# Tuning a nanobody against an archaeal MoaD/ThiS protein

The target is a MoaD/ThiS family protein from a Thermoproteota archaeon, a member of a group of small, ubiquitin-like sulfur carriers. The site spans the face of its beta sheet, the neighbouring loops and the glycine-rich C-terminal tail.

Target sequence: MKVRFKLFSIFREEAGASEVVVQIPEGSTILDAVKELARVKPRLKKRLLNGDGTLKRGFHLMRDQRWPKPDEKVRDGDLIVIFPPVGGG

Starting nanobody (VHH): QVQLQESGGGLVQAGGSLRLSCAVSGSSLRIVFMGWYRQAPGKQREFVASIILGVFIVYRDSVKGRFTISRDNAKNTVYLQMNSLKPEDTAVYYCNAGIAPGSDIRLYDRYWGQGTQVTVSS

This is the structural model for those sequences.
Amino acid sequence: MKVRFKLFSIFREEAGASEVVVQIPEGSTILDAVKELARVKPRLKKRLLNGDGTLKRGFHLMRDQRWPKPDEKVRDGDLIVIFPPVGGG
Amino acid sequence: QVQLQESGGGLVQAGGSLRLSCAVSGSSLRIVFMGWYRQAPGKQREFVASIILGVFIVYRDSVKGRFTISRDNAKNTVYLQMNSLKPEDTAVYYCNAGIAPGSDIRLYDRYWGQGTQVTVSS
């Protein structure tokens, strides 16, 4: 299934694209999708993931105008938006 | 009490333009996002455009390049400039906003306007 990432600011710059589409297996989670993004765009890895494979703090990730948990399932055609904190945090 | 006021809908010929407005009123003004959805008869409501944290803009692919979402920084008002309108854009357009009651923007409530009709004739 396909998941689209819309990337802003430093995430866009380091990916070299404002949008990235990844292919992941059915039943994949938010975290799985982010891991695939980091695999296809290796410069993002240190920005998105800790050494243990969990999501880093210090950025925002939205789907359907909500903050999804990392273990929530994604759907085919989902749009996931990644952007930095604004105003601290 | 948070309320959203929409305006700017109407009837326009194909190729024409309309500008929608949505103002948010109330005592809590920590806006996480503002944006627009639309719903045509017999179809599901669909995302059109959003501004997140006043700066991060997202569009539905089919309106990209024709519609422009913007915000008045001095007001809690969002605009949707709709150019090169097509009959397929005919729908009720709904403003929506995510508003945090406190300082943590990750804890917000979602609010919807009543909708404004946009009709594009050929």

Residues are numbered sequentially along each chain, with no antibody numbering scheme. Every structure and binding outcome described here comes from computational prediction, and none has been measured. At each step, a script makes one or more replacements in the best design so far, and the variant is compared with that design.

## 1. I52L

I52L is predicted to be harmless, leaving affinity about the same. Isoleucine and leucine at this CDR2 position both rest against the target's Met62 and Phe83, which suggests that either shape fits. New contacts from binder Val32 to target Trp67 and from binder Ser50 to target Gln65 bring no clear advantage, and Ile52 stays.

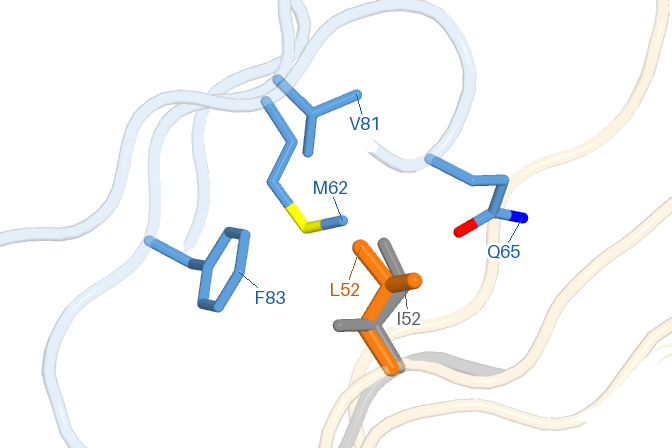
I52L, with the old side chain in gray, the new one in orange, and target Met62, Gln65, Val81 and Phe83 in blue. Throughout, dashed lines are the polar contacts of just the one model drawn; the text counts only contacts that most of the models share.

## 2. F56L

With F56L, the nanobody is expected to be a much weaker binder. Phe56, in CDR2, lies against a hydrophobic patch formed by the target's Phe8, Phe83, Pro84 and Val86. The leucine variant cannot be placed reliably on the target. Leucine is also hydrophobic, but it probably lacks the broad, flat surface needed to cover this patch.

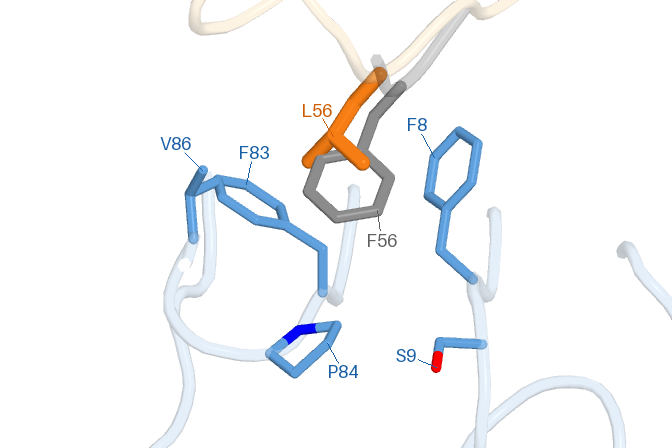
F56L beside target Phe8, Ser9, Phe83, Pro84 and Val86.

## 3. F56I

F56I gives a large predicted loss. Isoleucine branches closer to the backbone than leucine does, yet it too leaves the complex without a dependable arrangement. Together, these results suggest that the target's phenylalanines and proline favor an aromatic partner, and the binder keeps Phe56.

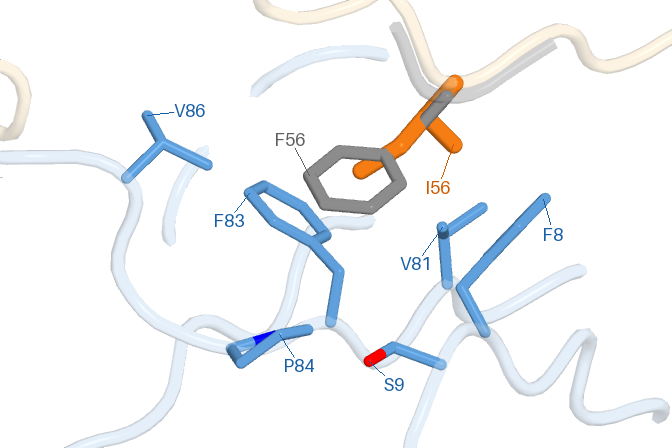
F56I among target Phe8, Ser9, Val81, Phe83, Pro84 and Val86.

## 4. S50V+V58A+Y108D

Predicted affinity decreases sharply with S50V+V58A+Y108D. In the starting CDR2, Ser50 only grazes target Gln65, while Val58 sits against target Phe8 and Val81. In CDR3, Tyr108 leans on target Trp67 and hydrogen bonds to the backbone of target Gln65 and Arg66.

The variant has no trustworthy bound structure. Alanine and aspartate both offer less packing surface than the residues they replace, a plausible cause, but the effects of the replacements cannot be separated.

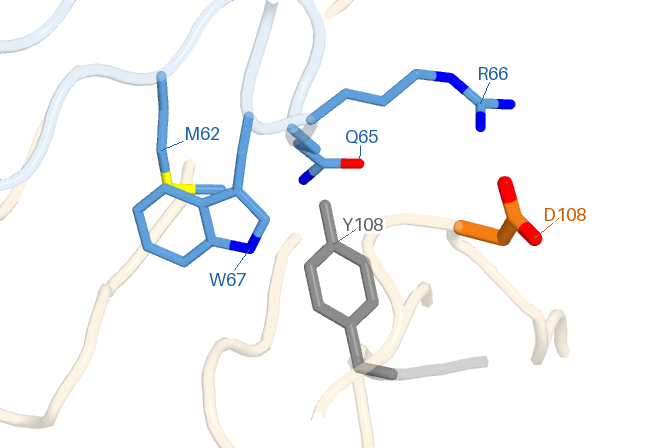
Y108D, with the variant laid onto the earlier design's pose, near target Met62, Gln65, Arg66 and Trp67.

## 5. V58K

V58K is predicted to be very harmful. A compact hydrocarbon touching the target's Phe8 and Val81 becomes a long, charged side chain, and no convincing binding mode emerges. Burying a charge costs favorable interactions with water, which these nonpolar neighbours are unlikely to repay. The starting sequence remains the best design so far.

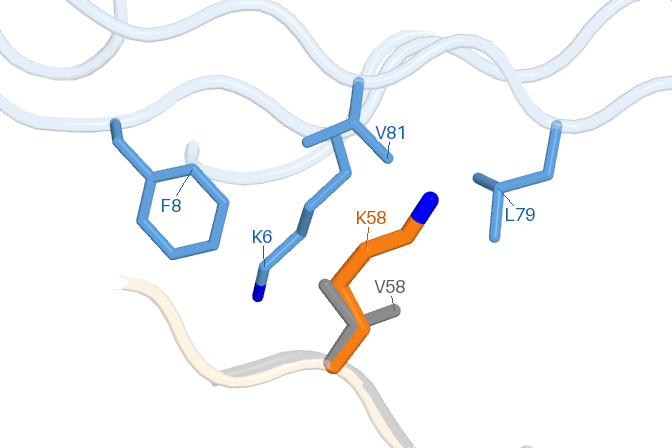
V58K, superimposed on the earlier design's pose, with target Lys6, Phe8, Leu79 and Val81.

## 6. L53R

The L53R variant is predicted to bind far more tightly. Leu53, in CDR2, makes hydrophobic contact with target Phe83 and Val86. Arginine gives up the first of these, keeps the second, and adds hydrogen bonds to the backbone of target Val86 and Gly89. Elsewhere, binder Phe33 loses touch with target Met62.

A glycine-rich tail offers mostly backbone, and arginine seems well matched to it: its stalk can pack while its tip donates hydrogen bonds to carbonyl oxygens. L53R is carried forward.

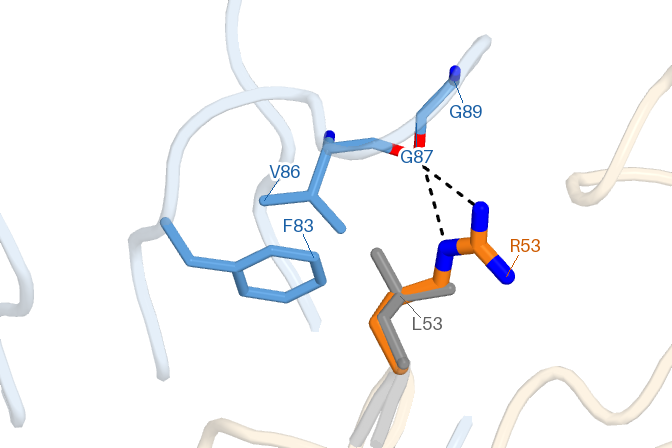
L53R with target Phe83, Val86, Gly87 and Gly89.

## 7. S103A

S103A brings a predicted gain. Neither serine nor alanine at this CDR3 position makes lasting contact with the target. Binder Phe33 regains its contact with target Met62, but the contacts do not explain how the replacement helps. Ala103 joins Arg53 in the best design so far.

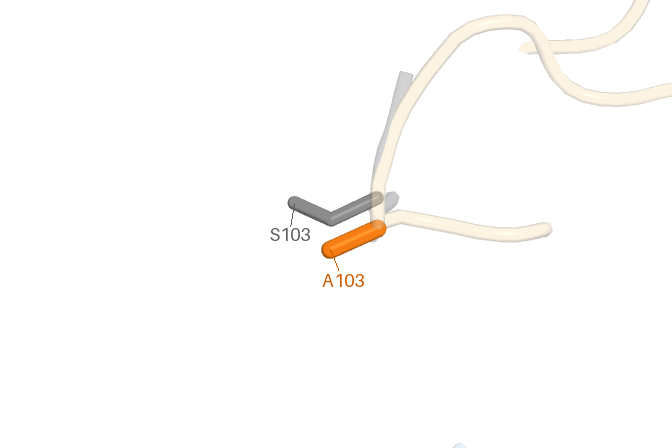
S103A, with no target residue close enough to be drawn.

## 8. F33N

F33N is expected to make a weaker binder. Phe33, in CDR1, presses against the target's Met62 and Gln65, whereas asparagine makes a hydrogen bond to the Gln65 backbone. Around that same target residue, binder Ser50 and Arg110 gain hydrogen bonds, Asn96 loses one, and Tyr37 loses its packing. The new polar contacts apparently do not make up for the lost nonpolar surface, so the replacement is dropped.

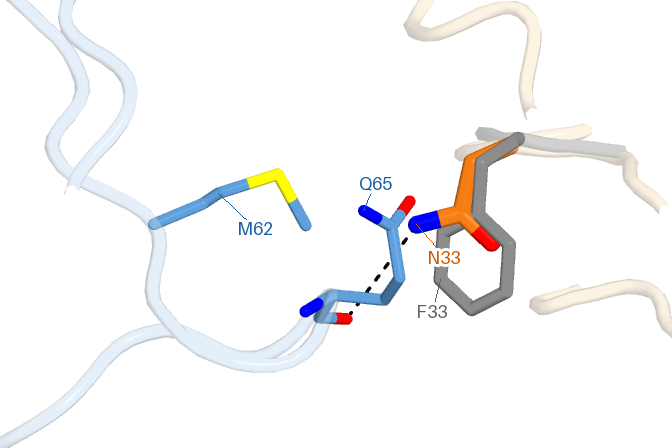
F33N next to target Met62 and Gln65.

## 9. R53L

R53L causes a large predicted loss. Restoring leucine brings back the contact with target Phe83 but removes the hydrogen bonds to the backbone of target Val86 and Gly89. Binder Val32 also comes away from target Trp67. This reversal, now with Ala103 present, supports the idea that holding the tail is worth more than the extra hydrophobic contact. Arg53 stays.

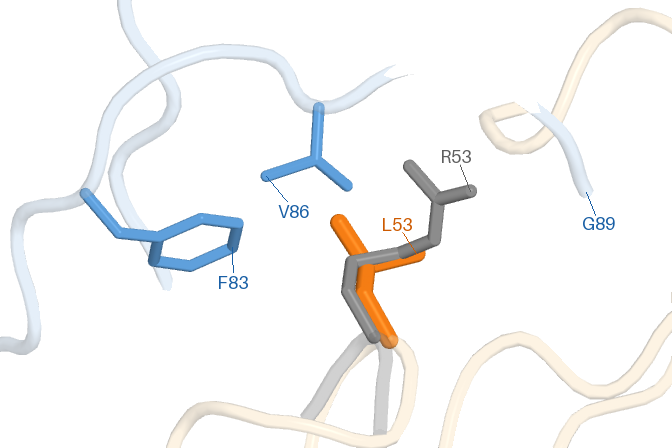
R53L with target Phe83, Val86 and Gly89.

## 10. I52Y

With I52Y, the nanobody is predicted to bind much more weakly. Tyrosine keeps isoleucine's contacts with target Met62 and Phe83 and also reaches target Gln65 and Val81, while binder Ser50 gains a hydrogen bond to that glutamine.

These added contacts do not account for the loss. Since leucine is tolerated here, the bulky ring may crowd the interface, or its hydroxyl may be costly to bury. Ile52 is retained.

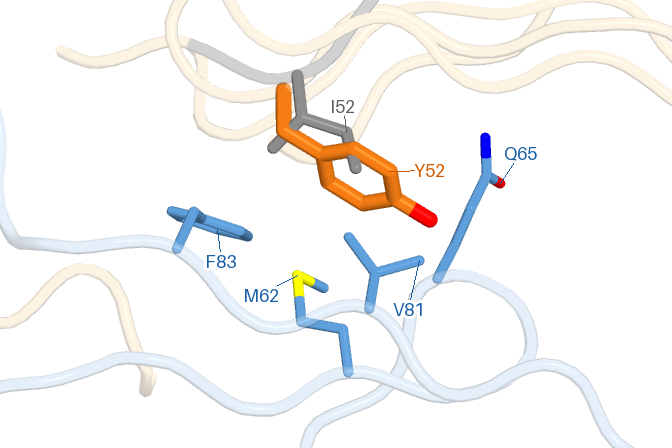
I52Y among target Met62, Gln65, Val81 and Phe83.

## 11. V58F

Predicted affinity decreases steeply with V58F. Valine fits against the target's Phe8 and Val81, but the phenylalanine variant finds no reliable placement. Both lysine and phenylalanine are larger than valine, so limited room could explain both results, whatever the charge. The binder keeps Val58.

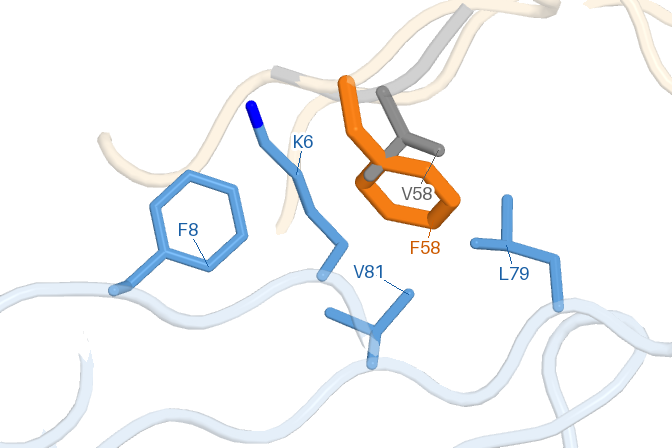
V58F near target Lys6, Phe8, Leu79 and Val81.

## 12. F56L

F56L, now made alongside Arg53 and Ala103, is again predicted to be very harmful. Without the ring that covers target Phe8, Phe83, Pro84 and Val86, the bound arrangement is once more uncertain. The improvements elsewhere do not seem to reduce the binder's dependence on Phe56, which stays.

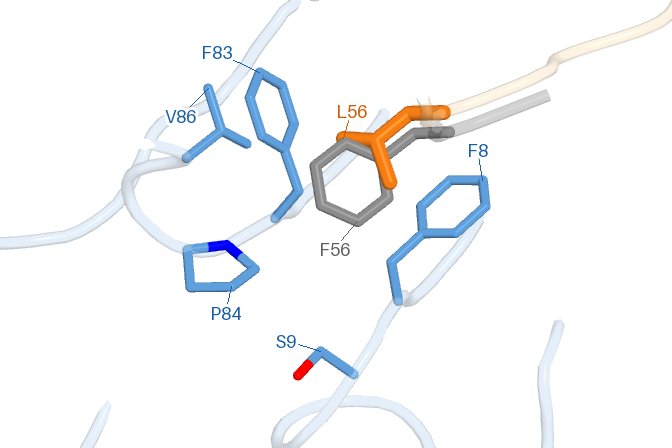
F56L and target Phe8, Ser9, Phe83, Pro84 and Val86.

## 13. F33I+I57V+R106Y

The F33I+I57V+R106Y variant is expected to be a stronger binder. In CDR1, Ile33 preserves the packing on target Met62 and Gln65 that asparagine gives up. In CDR2, Val57 only skims target Lys6 and Phe8, as isoleucine does. In CDR3, Tyr106 keeps arginine's contact with target Trp67 and adds both packing and a hydrogen bond with target His60.

Nearby, the backbone of binder Ile105 forms a hydrogen bond with target Trp67. Target Gln65 gains contacts with binder Phe47 and Ser50, while losing packing from binder Tyr37 and a hydrogen bond from binder Asn96.

Tyrosine's ring and hydroxyl look well suited to a histidine and tryptophan pair, but no replacement is tested alone, so the credit belongs to the set. All three are carried forward.

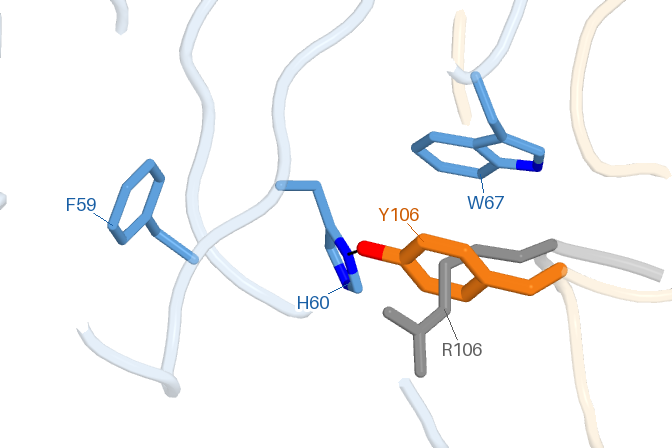
R106Y beside target Phe59, His60 and Trp67.

## 14. R30T+Y106F+Y108H

R30T+Y106F+Y108H produces a large predicted loss. Beforehand, Arg30 in CDR1 just brushes target Gly87 and Gly88, and both CDR3 tyrosines lie against target Trp67. Phenylalanine at 106 lacks the hydroxyl for a hydrogen bond to target His60, and histidine at 108 offers a smaller, more polar ring. Either could matter, but with simultaneous replacements and no dependable model of the complex, the cause stays open. None is kept.

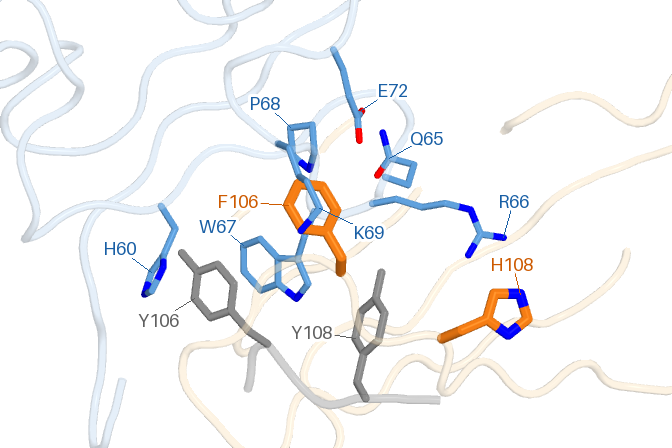
Y106F+Y108H, laid onto the earlier design's pose, with target residues including His60, Gln65, Arg66 and Trp67.

## 15. S50T

The S50T variant is predicted to bind far more weakly. Threonine keeps this CDR2 position's hydrogen bond to target Gln65 and adds packing against it. Binder Tyr37 and Tyr108 also gain hydrogen bonds to that residue, while binder Val32 loses contact with target Trp67. The contacts offer no clear reason for so large a loss, though the extra methyl group may disturb a close fit. Ser50 stays.

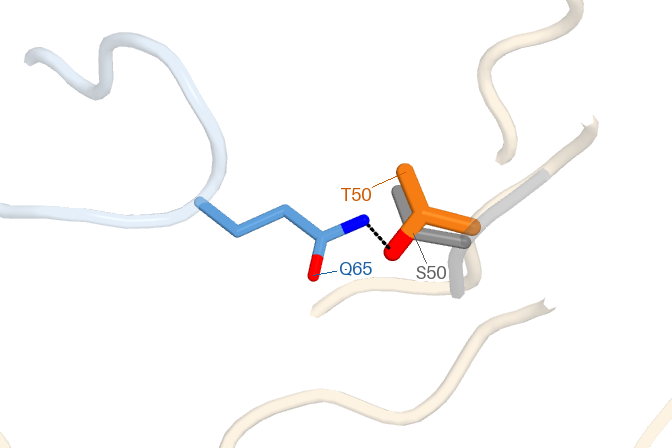
S50T next to target Gln65.

## 16. I52M+R53L+Y108E

I52M+R53L+Y108E is expected to give a much weaker binder. Met52 adds target Val81 to isoleucine's contacts, and Glu108 still touches target Trp67, though without an aromatic ring. Leu53 picks up target Phe83 but loses arginine's hydrogen bond to the tail, which in the best design so far goes to the backbone of target Gly87.

The whole nanobody shifts. It makes some new contacts, but its Phe56 leaves target Val86, and the salt bridges from framework Asp61 and Lys64 to target Arg4 and Glu19 break. R53L is a likely contributor, given step 9, although the others may add to the damage. The set is discarded.

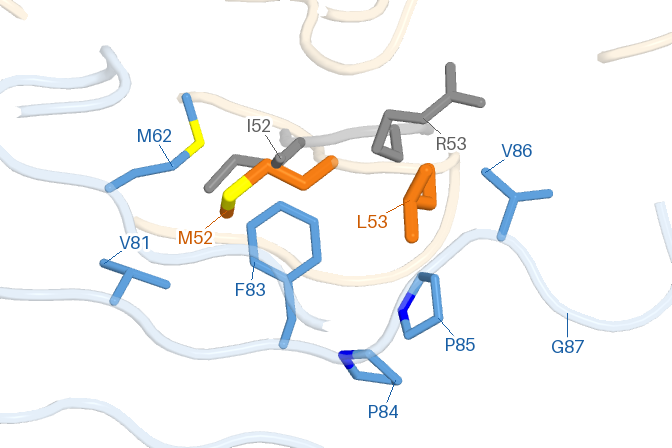
I52M+R53L with target residues including Met62, Val81, Phe83, Val86 and Gly87.

## 17. V57F

Predicted affinity decreases with V57F. Both side chains at this CDR2 position make only glancing contact with target Lys6 and Phe8. Binder Ile52 gains contact with target Val81, while binder Asp61 comes close to the similarly charged target Glu19. That repulsion might contribute, but the direct contacts leave the result unexplained. Val57 is kept.

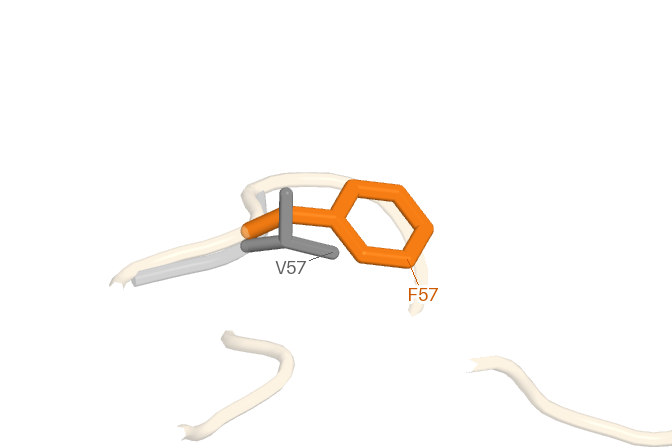
V57F, with no target residue near enough to appear.

## 18. F56L+Y108P+R110Y

F56L+Y108P+R110Y is predicted to be highly harmful. It removes the Phe56 ring from the target's hydrophobic patch and the Tyr108 ring from target Trp67. It also replaces Arg110 in CDR3, which hydrogen bonds to the backbone of target Gln65 and lies against target Arg66 despite their like charges.

No credible bound structure results. F56L alone has that effect in earlier steps, so little can be learned about the other two replacements, and none is adopted.

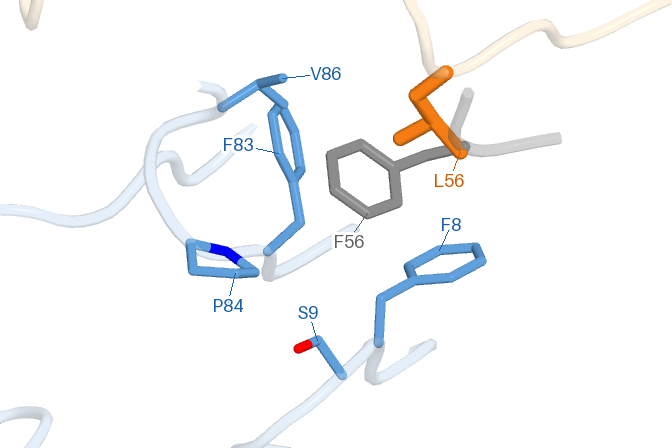
F56L facing target Phe8, Ser9, Phe83, Pro84 and Val86.

## The final design

The best design overall comes from step 13 and carries F33I+L53R+I57V+S103A+R106Y. It is predicted to bind far more tightly than the starting nanobody, and its interface is modelled with confidence.

Final sequence: QVQLQESGGGLVQAGGSLRLSCAVSGSSLRIVIMGWYRQAPGKQREFVASIIRGVFVVYRDSVKGRFTISRDNAKNTVYLQMNSLKPEDTAVYYCNAGIAPGADIYLYDRYWGQGTQVTVSS

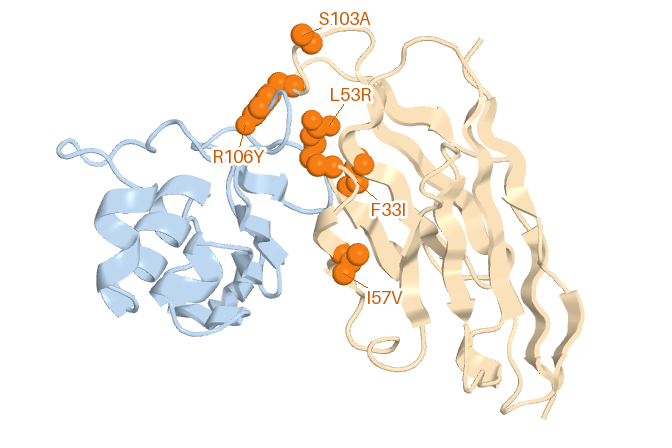
The final complex, with the target in pale blue, the binder in pale orange, and side chains that differ from the start as orange spheres.

## What this target wants from a binder

The predictions favor an aromatic anchor flanked by modestly sized aliphatic side chains. Binder Phe56 covers target Phe8, Phe83, Pro84 and Val86, and neither leucine nor isoleucine substitutes for it. Beside it, valine suits binder position 58, and isoleucine or leucine suits 52. Position 33 appears to prefer a hydrophobic residue against target Met62 and Gln65.

At the target's tail, the predictions favor arginine at binder position 53, whose backbone hydrogen bonds accompany the largest gain from a single replacement. Around target His60 and Trp67, the favored design uses Val32, Ile105, Tyr106 and Tyr108, although the tyrosines are only tested in combinations. It also keeps a small serine at 50 against target Gln65, and salt bridges from its Asp61 and Lys64 to target Arg4 and Glu19. Alanine is favored at binder position 103 without any lasting contact.

On the binder, the predictions argue against removing the ring at 56, returning to leucine at 53, or placing asparagine at 33. They also discourage extra bulk at 50, 52, 57 and 58, even where a larger side chain touches more of the target.